The binder covered a patch of helix, loop and a little strand on an Immunity protein 35 domain-containing protein from Bacteroidota, a surface where acidic side chains lay among hydrophobic ones. All structures and binding outcomes here were predicted by computer, not measured.

Target sequence: MINIEQAKELVEGELKELEKRATRRLKIMESETIEFKFGWIFFYQSEEFVVTGNEDKMVGGNAPIIVDKFNSTVHITGTRRNEDFYLEKYCELRDNIDKFNEAIG

Starting binder, a nanobody: QVQLVESGGGLVQAGGSLRLSCAASGIFYIPNSMAWYRQDPGKQRALVARITKGGSTNYDDSVKGRFTISRDNAKNTVHLQMNSLKPEDTAVYYCNAKGGFFSPDYWGQGTQVTVSS

A model of the two together, with the target as the first chain:
């Protein structure tokens, strides 16, 4: 079972991969992190917004990221629904990740 | 879907006690904070007490020493023990749970507390 600091490292790795396809730096919104039964869901935004609060610097397409603390897996969600939907589906379909991905796709 | 349901309100004489309870259903996570607000007719809701998932509390000055907020994270319930009640405590009390970044806060329907002199 991993702790939140190890989970943050996994998410930071995902953000670095996302940054390779775009020129924008990204940063975890640590104060917005939510804990749930199987781990955490992380939110992120442009680094400039996170540091300065300047709403003009916000980005879209910033799907929340679930980390499972028991199996150390990382799951990018979506932007069409709120995090309550994605967490519900993850709890329901955790043992069948192909069905989870289909349900949120 | 998320539902917050308050209970424990009612009519009580000044100096009495009530215990408000709020049960959250449809939440698949531990809210970072849960709170009780009050609303007087024609006014905006005002914070009475808040408790974080870690147990840190914050109270409106008018209730310090008389009210105690508590929560059970495993059940996603929050309680407000209201002691030494005064007529000015009369209001509708609302349960609140802080939503995540893309979700709004969640609110209960409210429970009436009436304190007679």

Residues are numbered sequentially along each chain, not by an antibody scheme. Each trial made one substitution in the incumbent, the best design so far.

## Trial 1: F101->P

According to the prediction, F101->P bound worse than the incumbent. In the binder's CDR3 loop, F101 had rested against target M29, E32 and F43, with its backbone hydrogen-bonded to target E83. The variant could not be placed reliably, so losing the aromatic contacts was only a possible cause.

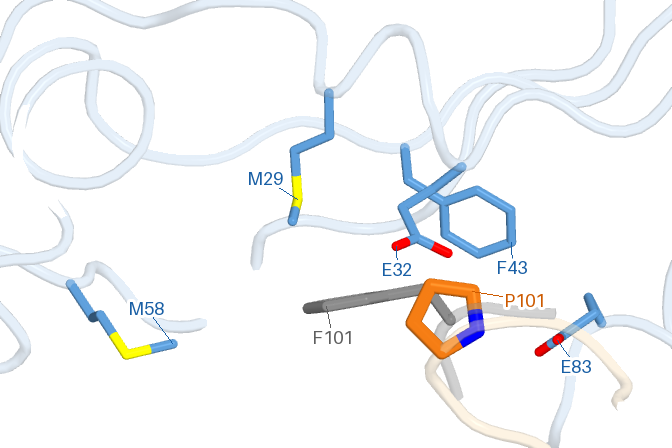
F101->P near target M29, E32, F43 and E83, with the old side chain gray, the new one orange and target residues blue. Throughout, dashed lines are the polar contacts of just the one model drawn; some don't hold up in repeat predictions, and the text doesn't count them.

## Trial 2: S103->A

S103->A was predicted to be about as good a binder as the incumbent, which stayed. S103, in CDR3, had hydrogen-bonded to target E83. Alanine reached E83 through its backbone and touched target N82, while binder I30 lost its backbone bond to target E35. The serine hydroxyl seemed dispensable.

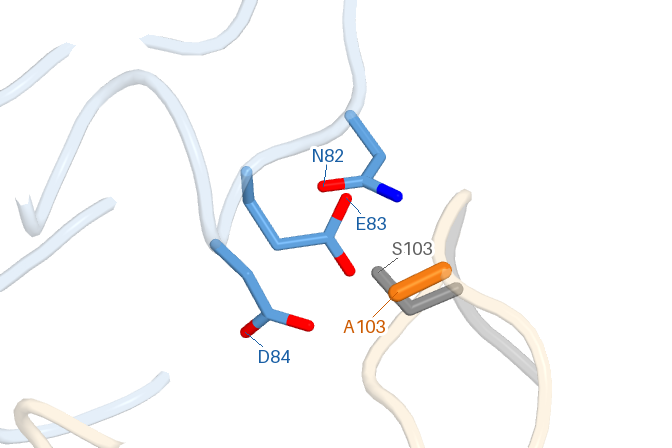
S103->A beside target N82, E83 and D84.

## Trial 3: Y106->F

With Y106->F applied, predicted binding went down. This CDR3 tyrosine had leaned on target D84 and hydrogen-bonded to it. The variant's position was uncertain, but phenylalanine lacks the hydroxyl, suggesting that the carboxylate needed a polar partner.

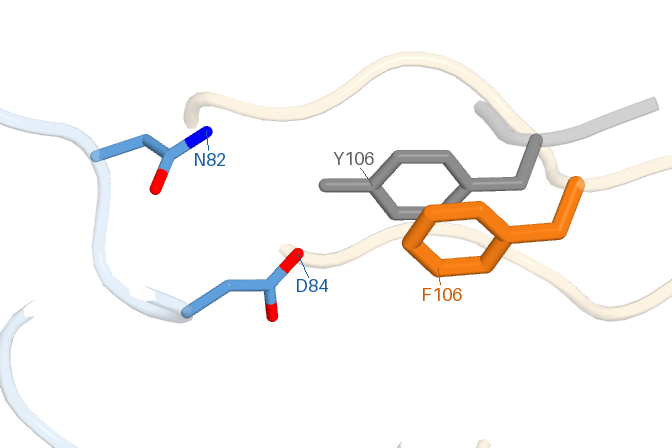
Y106->F with target N82 and D84.

## Trial 4: F101->H

The model had F101->H binding worse than the incumbent and gave it no dependable placement. The more polar histidine may have been a poor substitute for the phenyl ring against target M29 and F43.

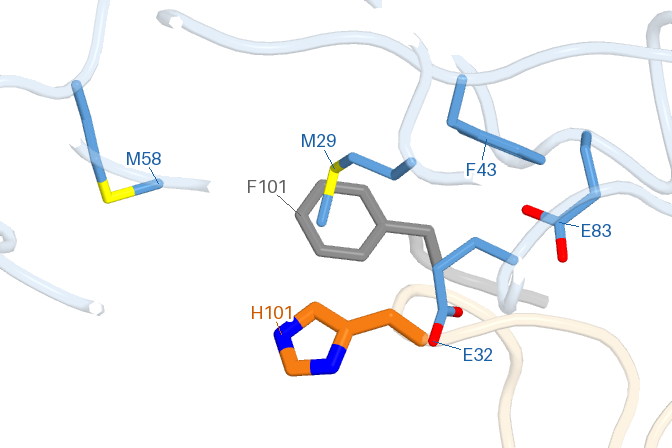
F101->H among target M29, E32, F43 and E83.

## Trial 5: S103->G

S103->G was a worse binder than the incumbent in the prediction, with no settled arrangement on the target. Since alanine had been tolerated, the missing hydroxyl alone was an unlikely explanation. Glycine may have loosened the loop beside target E83.

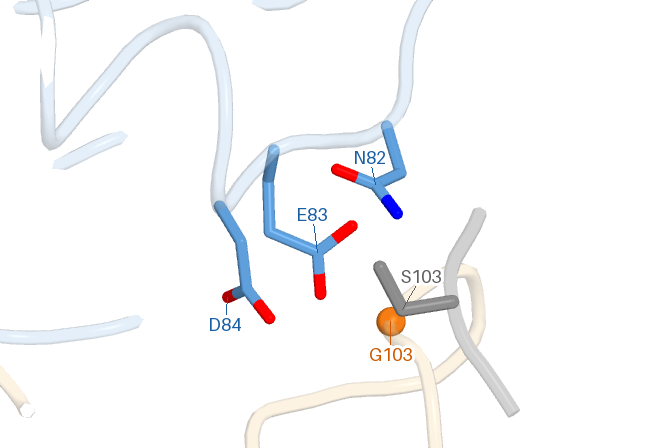
S103->G next to target N82, E83 and D84.

## Trial 6: Y106->R

When Y106->R was applied, computed binding went up, and the variant became the incumbent. A salt bridge to target D84 replaced the tyrosine's hydrogen bond and packing. Arginine offers both hydrogen-bond donors and positive charge, which probably suited the carboxylate better than either aromatic side chain.

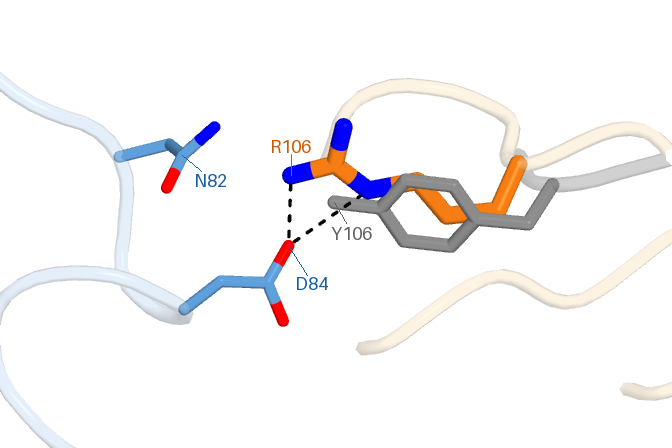
Y106->R near target N82 and D84.

## Trial 7: N32->G

By the prediction, N32->G bound worse than the new incumbent. Binder N32, in CDR1, had hydrogen-bonded to the backbone of target T33. The variant was not placed with confidence, but glycine has no side chain to supply such a bond.

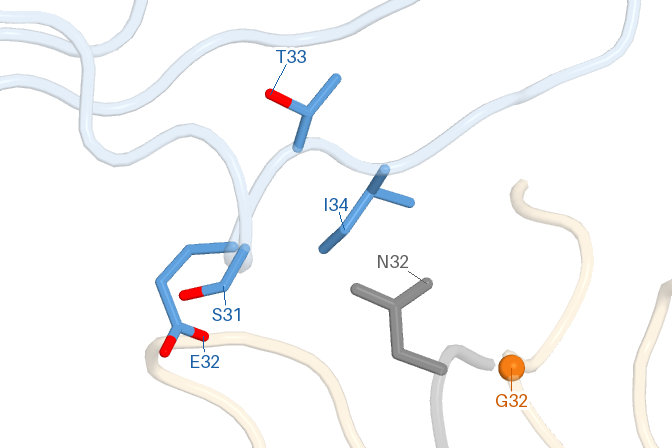
N32->G beside target S31, E32, T33 and I34.

## Trial 8: I30->K

I30->K was modelled as a far worse binder than the incumbent. I30, in CDR1, had paired backbone to backbone with target E35 and also nestled against it. A lysine might seem a natural partner for glutamate, but no trustworthy complex emerged. The branched isoleucine may have helped hold the loop in shape.

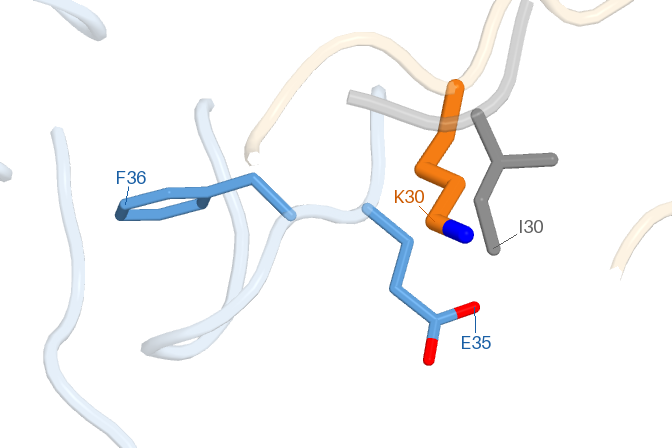
I30->K near target E35 and F36, with the variant laid onto the earlier design's pose.

## Trial 9: N32->V

With N32->V, predicted binding fell sharply, and the binder's placement became uncertain. Like glycine, valine lacks the amide that presumably let binder N32 engage the backbone of target T33. Its branching may have been a further burden.

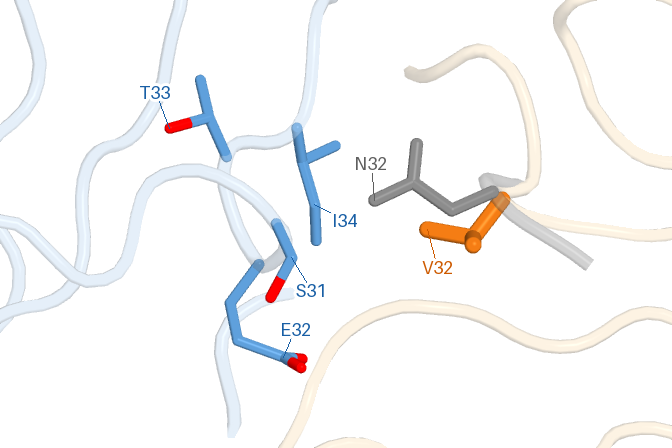
N32->V alongside target S31, E32, T33 and I34.

## Trial 10: S103->N

According to the prediction, S103->N bound far worse than the incumbent and had no reliable position. Asparagine can donate hydrogen bonds, as serine had to target E83, but it is bulkier. Taken with alanine and glycine, this suggested that the site suited a small side chain better than a larger one or none.

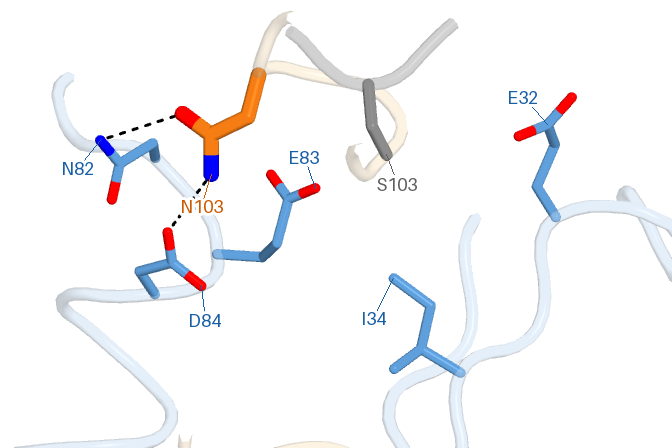
S103->N near target E32, N82, E83 and D84.

## Trial 11: F101->P

F101->P, now made alongside binder R106, was predicted to be a better binder than the incumbent and replaced it. In this background, F101 had made only a backbone hydrogen bond to target E32, whereas proline sat against target E32 and F43. The ring contacts at stake in trial 1 were already gone, which may explain why the same substitution fared differently.

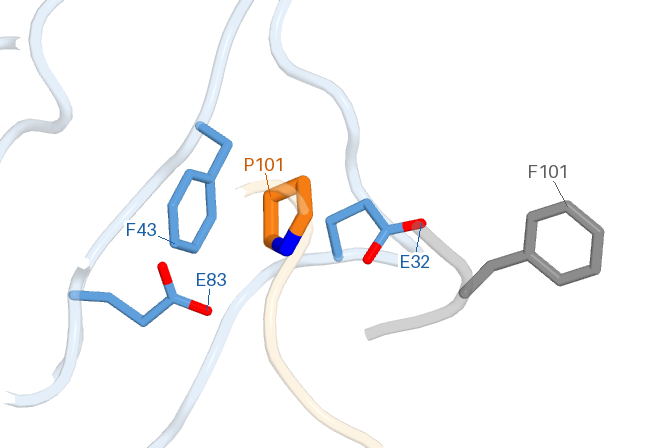
F101->P with target E32, F43 and E83, the old binder laid onto the new pose.

## Trial 12: Y29->E

Applying Y29->E sent computed binding steeply down. In CDR1, Y29 had lain against target I34, F36 and L87 while hydrogen-bonding to target D84. The variant's placement was unclear, but glutamate would plausibly bring charge to a hydrophobic patch and repel D84.

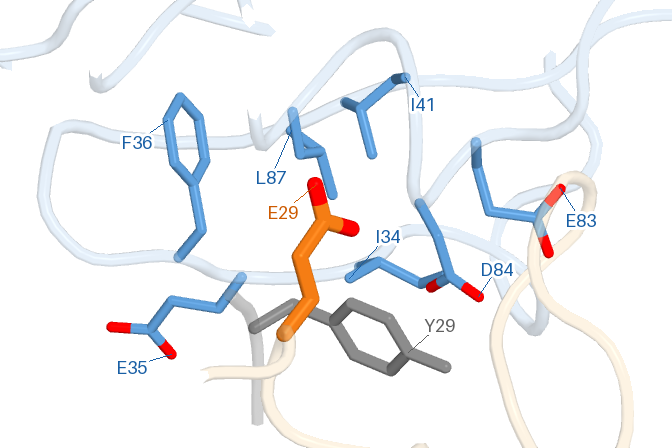
Y29->E near target I34, F36, D84 and L87, with the variant laid onto the earlier design's pose.

## Trial 13: F28->V

The prediction had F28->V binding far better than the incumbent, and the substitution was carried forward. Both side chains at this CDR1 position touched target L87 and E88, so the contacts did not explain the gain. The compact valine may simply have fitted the helix surface more easily.

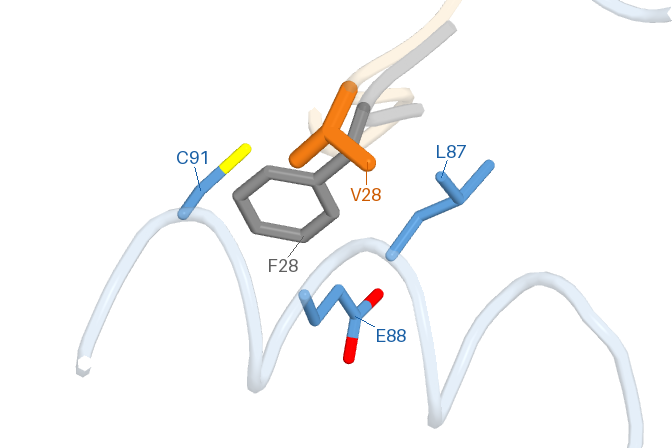
F28->V against target L87, E88 and C91.

## Trial 14: I30->R

I30->R was a far worse binder than the incumbent in the model. Arginine kept the backbone bond to target E35 and traded isoleucine's packing for a salt bridge, but binder K53, in CDR2, lost its own bridge to E35. Binder F102 also let go of target N82 and E83, although binder V28 and Y29 gained contact with target C91 and D84, respectively. The new charge apparently displaced an existing pairing instead of adding to it.

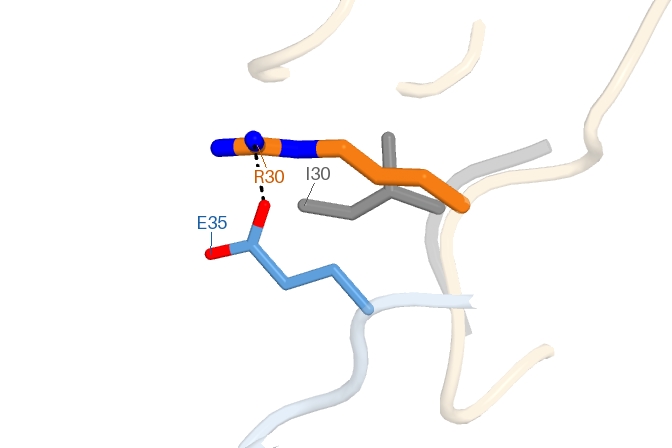
I30->R beside target E35.

## Trial 15: P101->H

With P101->H applied, predicted binding dropped greatly. Proline's packing against target E32 and F43 gave way to a backbone hydrogen bond to E32. Binder G100 lost its bond to target E83, and binder F102 left target F43 and N82 for E32. New contacts from binder V28 to target C91 and binder Y29 to target D84 did not compensate. Proline's rigidity had probably kept its CDR3 neighbors seated.

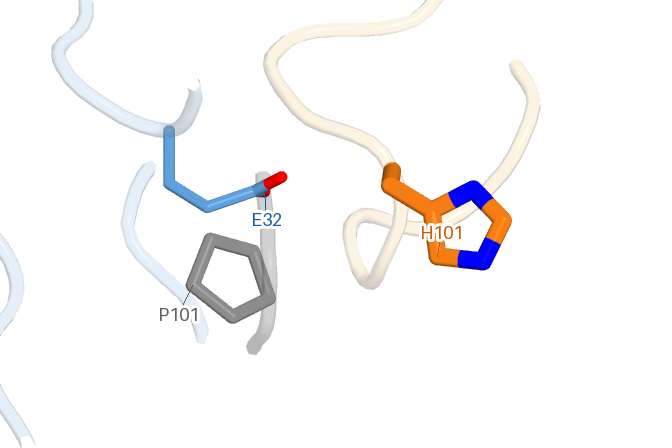
P101->H near target E32, with the old binder laid onto the new pose.

## Trial 16: K98->R

According to the prediction, K98->R bound worse than the incumbent. K98, in CDR3, had formed a salt bridge with target E32, but arginine made no lasting contact with the target. Since the charge was unchanged, side-chain shape and reach likely mattered.

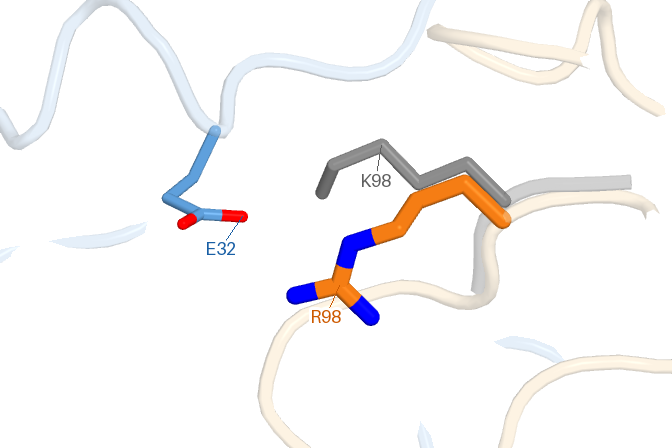
K98->R with target E32.

## Trial 17: Y29->F

Y29->F was computed to be a far worse binder than the incumbent and could not be positioned dependably. Phenylalanine retained a ring that could meet target I34, F36 and L87, but lacked the hydroxyl for target D84. Together with the glutamate result, this suggested that the ring and its hydrogen-bond donor worked as a unit.

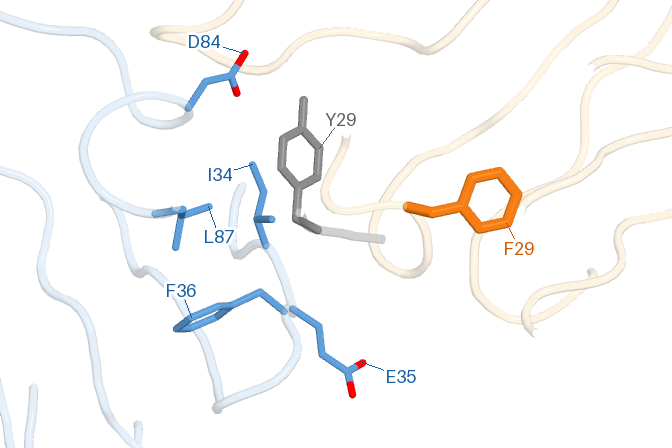
Y29->F near target I34, F36, D84 and L87, with the variant laid onto the earlier design's pose.

## The best design and its interface

The best design carried F28->V/F101->P/Y106->R. It was predicted to bind far better than the start, with a confidently modelled interface.

Final sequence: QVQLVESGGGLVQAGGSLRLSCAASGIVYIPNSMAWYRQDPGKQRALVARITKGGSTNYDDSVKGRFTISRDNAKNTVHLQMNSLKPEDTAVYYCNAKGGPFSPDRWGQGTQVTVSS

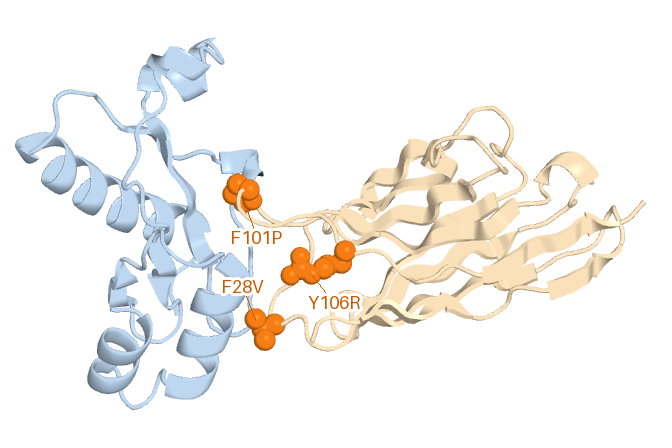
The whole final complex, with the target pale blue, the binder pale orange and side chains differing from the start as orange spheres.

In CDR1, the predictions favored compact V28 against target L87 and E88, and Y29 spanning target I34, F36 and L87 while bonding to D84. They also favored uncharged I30 along target E35 and the amide of binder N32 at the backbone of target T33.

In CDR3, they favored R106 facing target D84, K98 facing target E32, and a small serine or alanine at 103. Proline at 101 suited target E32 and F43, but only once binder R106 was present. Binder G100 and F102, with backbone bonds to target E83, and binder K53, bridging to target E35, belonged to the interface but were never varied.

The predictions argued against removing the polar groups at binder positions 29, 32 and 106, and against glutamate at 29, histidine at 101, and glycine or asparagine at 103. Although this surface was acidic, they rewarded positive charge only where it fitted: arginine at 98, and lysine or arginine at 30, were choices to avoid.